Student: The target is a DUF2442 domain-containing protein: MRKILSCEFNMDTACVELRLDDGTLLSIDCTAVENEVANSMYQRSELDWLIYNDPLAYAELVLNGEPQKYLKEVTNYKHLNN

The starting antibody Fv, numbered sequentially along each chain, is: VH: QVQLVQSGAEVKKPGASVKVSCKASGYTDNFYYINWVRQAPGQGLEWMGEIKMIRGGTYYDEKFQGRVTMTRDTSISTAYMELSRLRSDDTAVYYCARGDFGPYYEFIYWGQGTTVTVSS VL: DIQMTQSPSFLSASVGDRVTITCRASQSVGLFVAWYQQKPEKAPKRLIYKASSLESGVPSRFSGSGSGTEFTLTISSLQPEDFATYYCQQMGSSTVTFGQGTKLEIK

A model of the two together, with the target as the first chain:
Amino acid sequence: MRKILSCEFNMDTACVELRLDDGTLLSIDCTAVENEVANSMYQRSELDWLIYNDPLAYAELVLNGEPQKYLKEVTNYKHLNN
Amino acid sequence: QVQLVQSGAEVKKPGASVKVSCKASGYTDNFYYINWVRQAPGQGLEWMGEIKMIRGGTYYDEKFQGRVTMTRDTSISTAYMELSRLRSDDTAVYYCARGDFGPYYEFIYWGQGTTVTVSS
Amino acid sequence: DIQMTQSPSFLSASVGDRVTITCRASQSVGLFVAWYQQKPEKAPKRLIYKASSLESGVPSRFSGSGSGTEFTLTISSLQPEDFATYYCQQMGSSTVTFGQGTKLEIK
Repeated sequence: MRKILSCEFNMDTACVELRLDDGTLLSIDCTAVENEVANSMYQRSELDWLIYNDPLAYAELVLNGEPQKYLKEVTNYKHLNN
Repeated sequence: QVQLVQSGAEVKKPGASVKVSCKASGYTDNFYYINWVRQAPGQGLEWMGEIKMIRGGTYYDEKFQGRVTMTRDTSISTAYMELSRLRSDDTAVYYCARGDFGPYYEFIYWGQGTTVTVSS
Repeated sequence: DIQMTQSPSFLSASVGDRVTITCRASQSVGLFVAWYQQKPEKAPKRLIYKASSLESGVPSRFSGSGSGTEFTLTISSLQPEDFATYYCQQMGSSTVTFGQGTKLEIK
């Protein structure tokens, strides 16, 4: 089982870059993901929040999760009541 | 205290281009968006598009697609809006407005506006 | 683009009056509506965000309500400094749209 050794946003490439314990480098194209999964300005903003504040959570969401479902849930108006 | 300072007024002929700048101060990072909004004389507000300062990504309103280019220089915290093939109905005040990341992404801070006049 | 239709386009009222401005979206925008005040030759100023949240430093006589397609801005007791043009704005889609504006004149 490969472990993530580092996960950082690279401003020059606009990618979240992962380094695994086996030496593998993975690169997530943040613009491509945004174009595929975000349907509103709030959803684009939520992705950028993750990219800059928790790039590991962003990477896990994109690689192993359901980003469209996540964005719909966190920007649903019922969840904005507080 | 965040401030957005825009470049000065421009007078242009039809067919020319204009490039308006918007410099942000009061912050040391680029974790925000710049939106461009224009207002023709006596008219309402019209959104043109946004640029992400740190990623450089842009979204344009369909009306301006193909004529507008938004860029930035993160080293001086400055965004630019260039509008090409100007027409007389592009005469307006052009504003930049800053939006922060997260669920409260809205136009919080506005520049002073840049008057662009397009006339023969 | 989602269209935002404000009413009325023009409003004349007296100091102390309760004023209501409405904004209707052509399709649902959830809570993603803001309200702006603009005085002549000035940049717009945000009053309300997320339909009903009051911006810091904005007097409590301003309030917002609504969700989905219908939104209102209310001024509970109009003051002389409130003459201005008011705009609603939606951010519930991939683009931003403003209403056409409501010009408020104080008698």

Tutor: Every structure and every effect on binding here is a computed prediction, not a measurement.

Student: What happens with heavy E50D/G102T plus light G92Q?

Tutor: This candidate is expected to hurt binding badly. In the parent, meaning the best design so far, heavy E50 forms a salt bridge with target R44, the heavy G102 backbone hydrogen-bonds to target S45, and light G92 grazes target S40. A shorter acid might not reach, and replacing glycines might strain the loops, but the new complex cannot be placed reliably enough to tell.

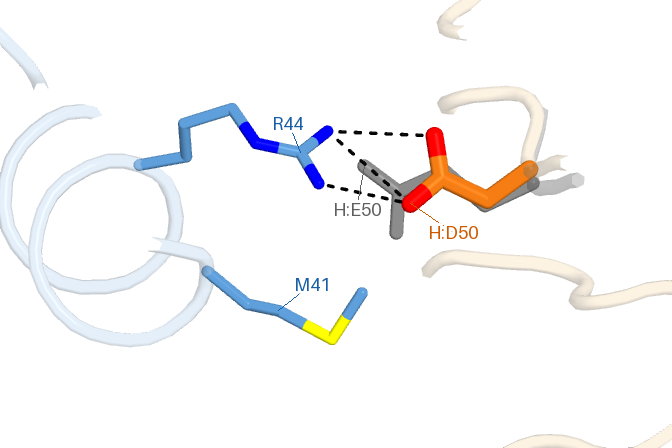
Heavy E50D near target M41 and R44, with the old side chain gray, the new one orange and target residues blue. The close-ups each come from a single predicted structure, whose polar contacts are dashed; the text follows the consensus of the predictions, so the two can differ.

Student: And heavy F31T/K52Y/F101N?

Tutor: These should also hurt greatly, and the binding geometry is again uncertain. In the parent, heavy F31 rests on target Y52, heavy F101 covers target D48, W49 and Y52, and heavy K52 pairs with the target acids E34 and D48. Aromatic packing and a complementary charge go together, so neither can be blamed alone.

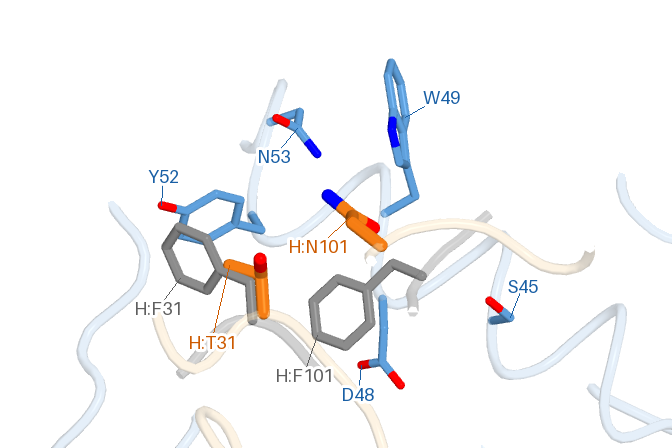
Heavy F31T/F101N with target D48, W49 and Y52.

Student: What about heavy D100S with light F32L?

Tutor: Predicted binding is about unchanged, so the parent stays. Heavy D100 only brushes target S45, leaving little to lose. Leucine at light 32 keeps the contact with target Y42 while giving up T75 and L80, which suggests those further contacts are dispensable.

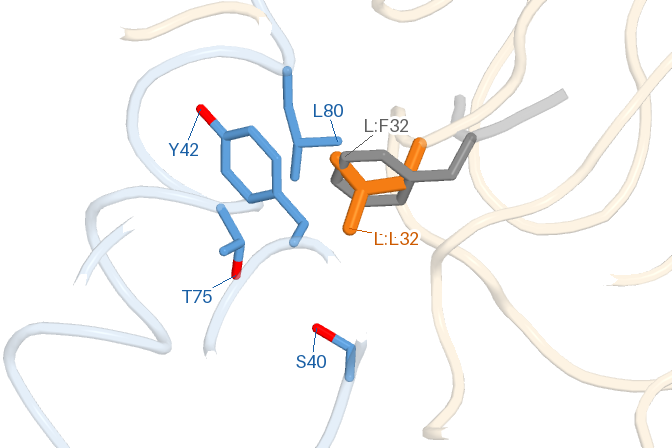
Light F32L with target Y42, T75 and L80.

Student: What does heavy G99Y do?

Tutor: It is expected to help, and this candidate becomes the parent. Neither glycine nor tyrosine touches the target consistently here, so direct contacts don't explain the gain. Elsewhere, heavy R55 now meets target A14, and heavy P103 meets target W49. Tyrosine may shape or stiffen the CDR-H3 loop.

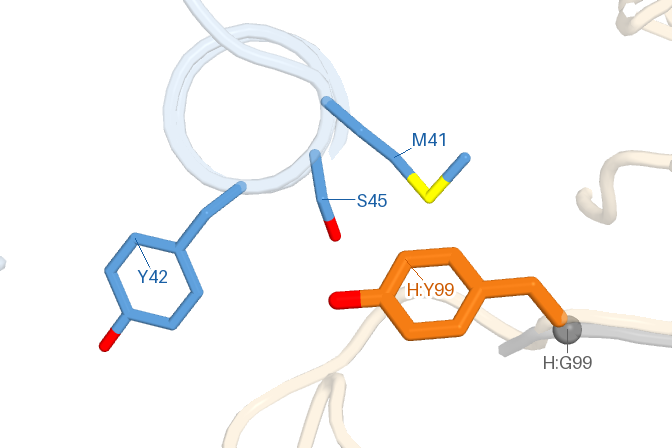
Heavy G99Y with target M41, Y42 and S45.

Student: How does heavy D29N/Y33L fare?

Tutor: The pair is predicted to hurt. Heavy Y33 lies against target S45 and D48 and hydrogen-bonds to D48. Leucine, lacking a hydroxyl, contacts target M41 instead. Heavy D29N loses only a faint touch on target Y52, so the tyrosine is the likelier cause.

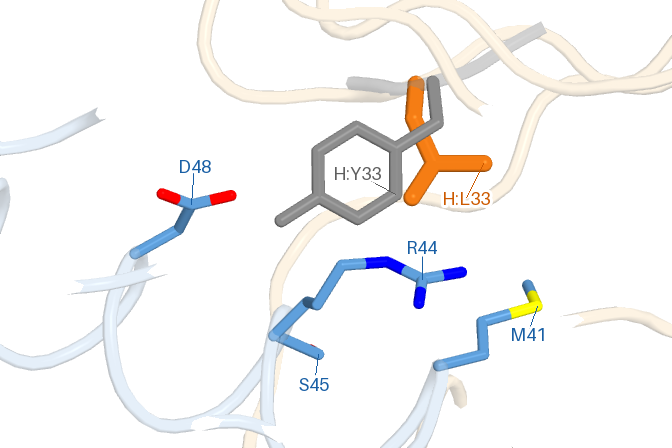
Heavy Y33L with target M41, S45 and D48.

Student: And heavy N35D/E50D/F101L?

Tutor: Expect these to hurt too. Heavy 35 skims target M41 either way. Heavy E50D loses the salt bridge to target R44 and the packing on M41, plausibly because aspartate is a carbon shorter. Heavy F101L keeps target S45 and D48 but lets go of the W49 and Y52 rings. Any of these substitutions could contribute.

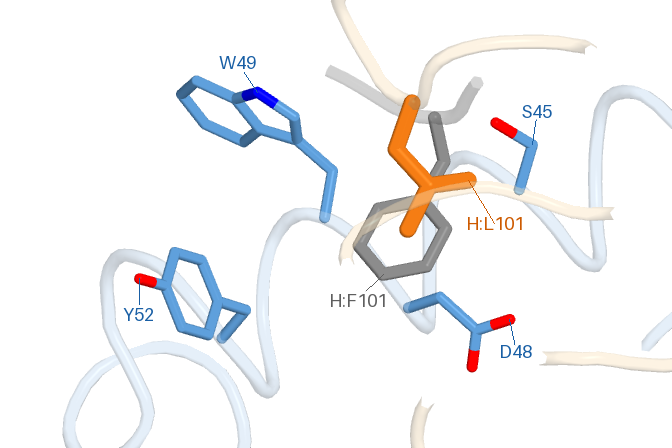
Heavy F101L with target S45, D48, W49 and Y52.

Student: What comes of heavy F31N with light F32Y?

Tutor: No real change is expected, and neither is kept. Heavy N31 gives up most of the contact with target Y52. Light Y32 retains packing on target Y42 and T75 and adds a hydrogen bond to the T75 backbone. The loss and gain may cancel, or both may be minor.

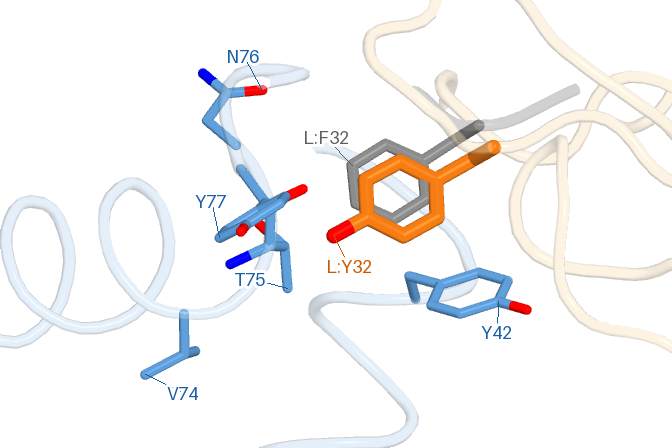
Light F32Y with target Y42 and T75.

Student: How about heavy R55T/Y105L?

Tutor: The prediction is neutral. Heavy R55 has salt bridges to target E34 and D48, a hydrogen bond to T31 and packing on A14 and C30, of which threonine keeps only A14. Meanwhile heavy L105 settles against target M41, Y42 and S45, where tyrosine only grazes the latter two.

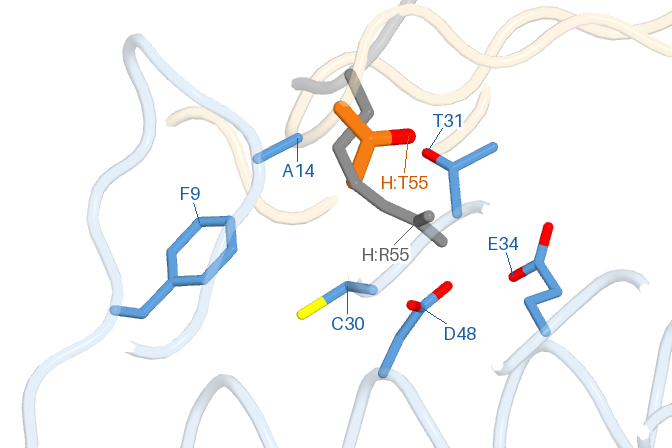
Heavy R55T with target A14, T31, E34 and D48.

Student: And heavy Y105L alone?

Tutor: It should neither help nor hurt, so the parent stands. Leucine again fits against target M41, Y42 and S45. Since the outcome is similar with or without heavy R55T, the arginine's salt bridges appear expendable, perhaps because heavy K52 already engages the same acids.

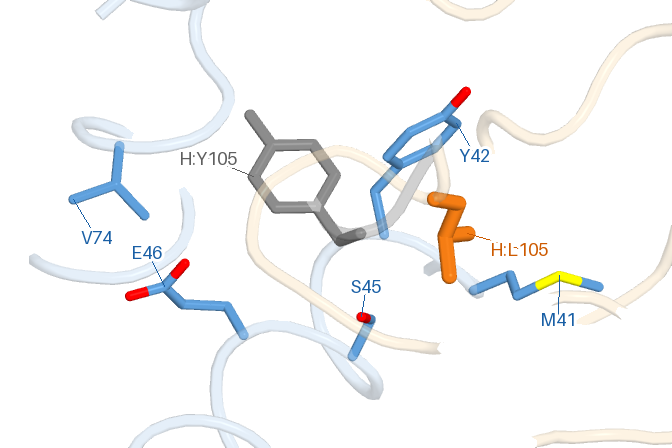
Heavy Y105L with target M41, Y42 and S45.

Student: What about heavy F31Y/P103F plus light G92T?

Tutor: This candidate is expected to hurt. Heavy Y31 still lies on target Y52, and light T92 picks up target Y42. However, heavy F103 loses proline's contact with target W49, and heavy E50 slips off target M41. Replacing proline or glycine may alter loop shape, but no single cause is isolated.

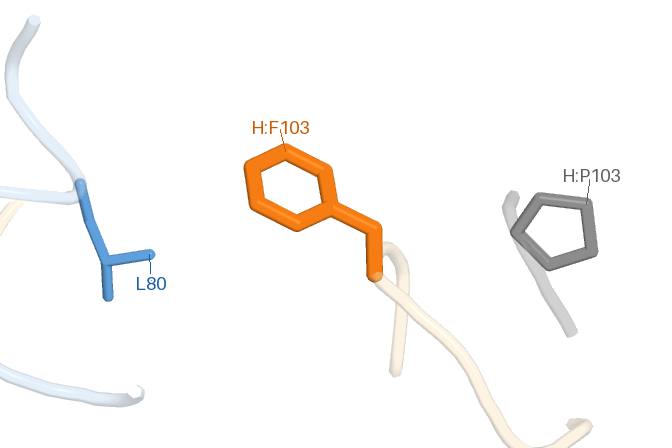
Heavy P103F near target L80, with the old binder laid onto the new pose.

Student: What follows from heavy G102E/P103G?

Tutor: Modelled binding holds about level, and the parent is retained. Heavy E102 finds no lasting partner, where glycine skims target S45 and W49. Heavy G103 trades packing on target W49 for a glancing touch on K78. The proline's contact therefore seems inessential, and its loss is a poor explanation for the previous result.

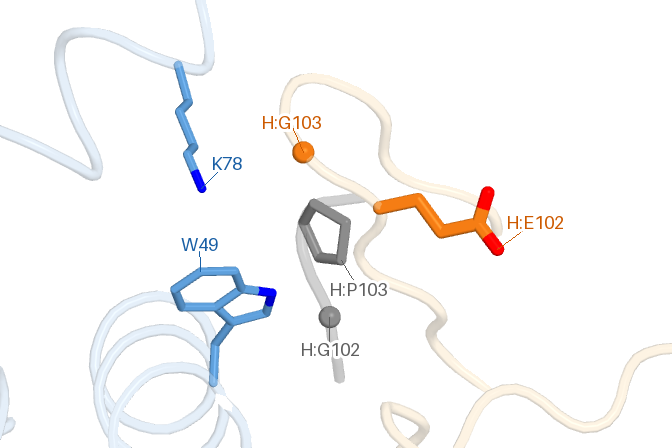
Heavy G102E/P103G with target W49 and K78.

Student: And heavy Y105L with light M91L?

Tutor: Together they are expected to help, and both join heavy G99Y in the parent. Light L91 keeps methionine's contact with target M41 and adds Y42, while heavy L105 covers target M41, Y42 and S45. Heavy Y33 also gains a hydrogen bond to the target S45 backbone. Because heavy Y105L alone is neutral, light M91L seems to make the difference, by itself or in partnership. The branched, nonpolar side chains may fit this hydrophobic patch more snugly together.

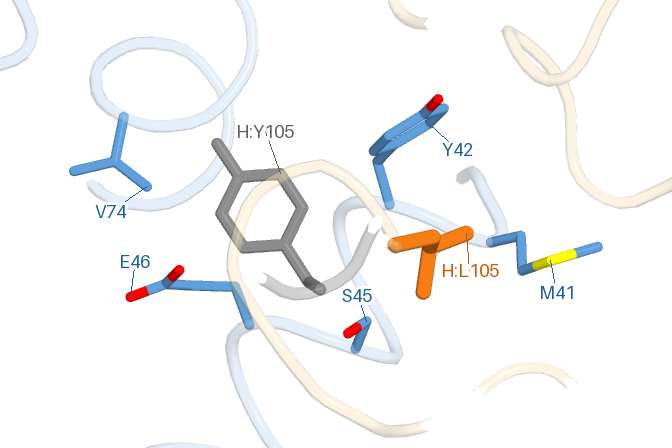
Heavy Y105L beside target M41, Y42 and S45.

Student: What does light G30S do?

Tutor: Little difference is predicted, and it is not carried forward. Glycine has no regular partner, whereas serine hydrogen-bonds to target N76. Such a bond may simply replace those both groups would make with water.

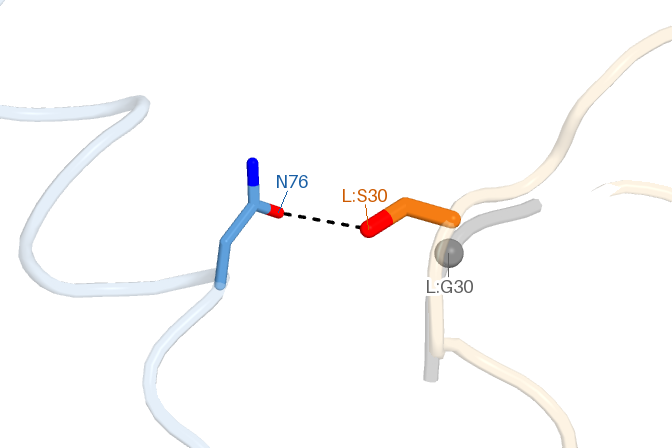
Light G30S with target N76.

Student: How does heavy E50Q/Y59S/L105Y fare?

Tutor: It is expected to hurt severely. Heavy Q50 still touches target M41 but, being uncharged, loses the salt bridge to R44. Heavy Y59S removes a hydrogen bond to target E34 and packing on R44. Tyrosine at heavy 105 contacts only target Y42. The effects can't be separated, though weakening the hold on target R44 at both positions is a plausible cause.

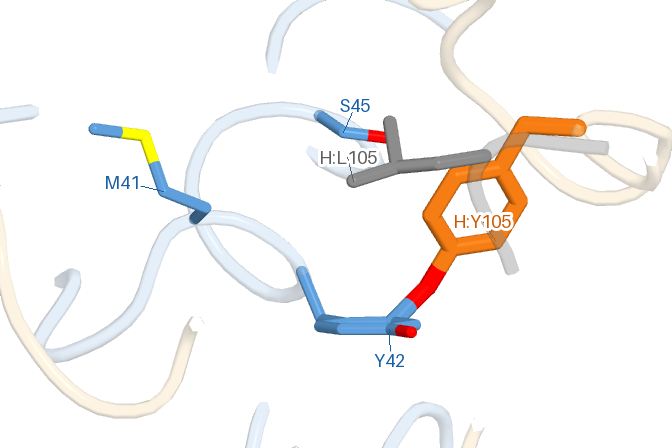
Heavy L105Y with target M41, Y42 and S45.

Student: What about heavy I54L/R55Y/F101P?

Tutor: These are predicted to help, giving a new parent. Heavy I54L shifts contact from target M11 to F9 and Y52. Heavy Y55 gives up arginine's salt bridges but still packs against target F9 and A14, and it hydrogen-bonds to D48. Heavy F101P moves from target D48 to S45, while heavy F31 spreads onto target D48 and W49, and heavy D29 hydrogen-bonds to target Y52. Compact proline may make room for heavy F31 and set the loop's shape in a way the earlier leucine might not, but credit belongs to the group.

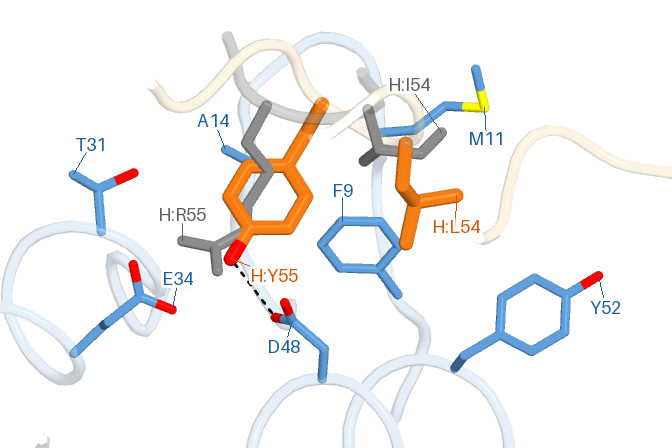
Heavy I54L/R55Y with target F9, M11, A14, D48 and Y52.

Student: And light S94E?

Tutor: Binding is expected to stay much the same, so serine remains. This position hydrogen-bonds to target N39 and R44 through its backbone, which glutamate does too. Its added packing on target N39 brings no evident benefit.

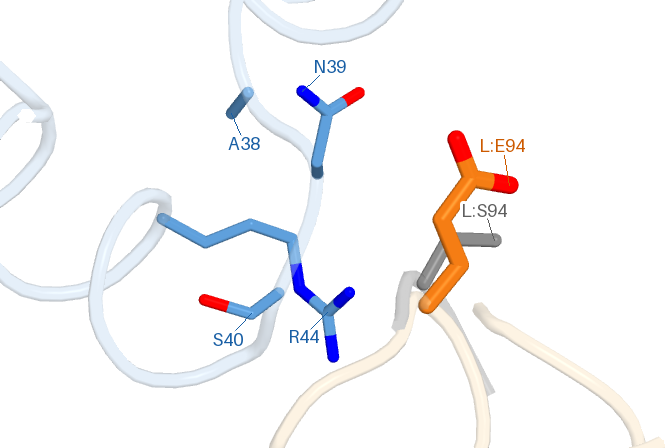
Light S94E with target N39 and R44.

Student: Which design comes out best overall?

Tutor: The one with heavy I54L/R55Y/G99Y/F101P/Y105L and light M91L. It is predicted to bind far better than the start, with a confidently modelled interface: VH: QVQLVQSGAEVKKPGASVKVSCKASGYTDNFYYINWVRQAPGQGLEWMGEIKMLYGGTYYDEKFQGRVTMTRDTSISTAYMELSRLRSDDTAVYYCARYDPGPYLEFIYWGQGTTVTVSS VL: DIQMTQSPSFLSASVGDRVTITCRASQSVGLFVAWYQQKPEKAPKRLIYKASSLESGVPSRFSGSGSGTEFTLTISSLQPEDFATYYCQQLGSSTVTFGQGTKLEIK

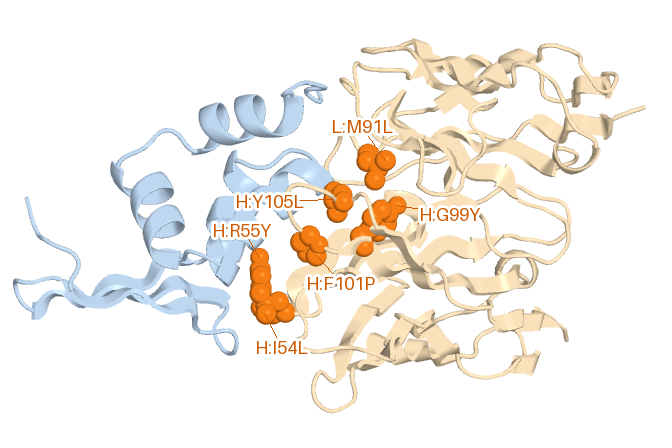
The final complex, with the target pale blue, the binder pale orange and side chains that differ from the start as orange spheres.

Student: What does this target want from a binder?

Tutor: The predictions favor polar partners for the helical target residues E34, R44 and D48: glutamate at heavy 50, lysine at heavy 52, and tyrosines that both pack and hydrogen-bond at heavy 33 and 59.

Around target M41 and Y42, they favor nonpolar packing from leucines at light 91 and heavy 105, alongside light F32 and heavy Y99, which reaches target M41 in the final design. Across target F9, A14, W49 and Y52, they favor leucine at heavy 54 and aromatic rings at heavy 31 and 55, combined with proline at heavy 101.

They argue against shortening or neutralizing heavy E50, or replacing heavy Y33, K52 or Y59. Every candidate doing so is expected to hurt, although each carries other substitutions too. Nor do they reward contacts for their own sake: extra hydrogen bonds to target T75 or N76 bring no predicted gain.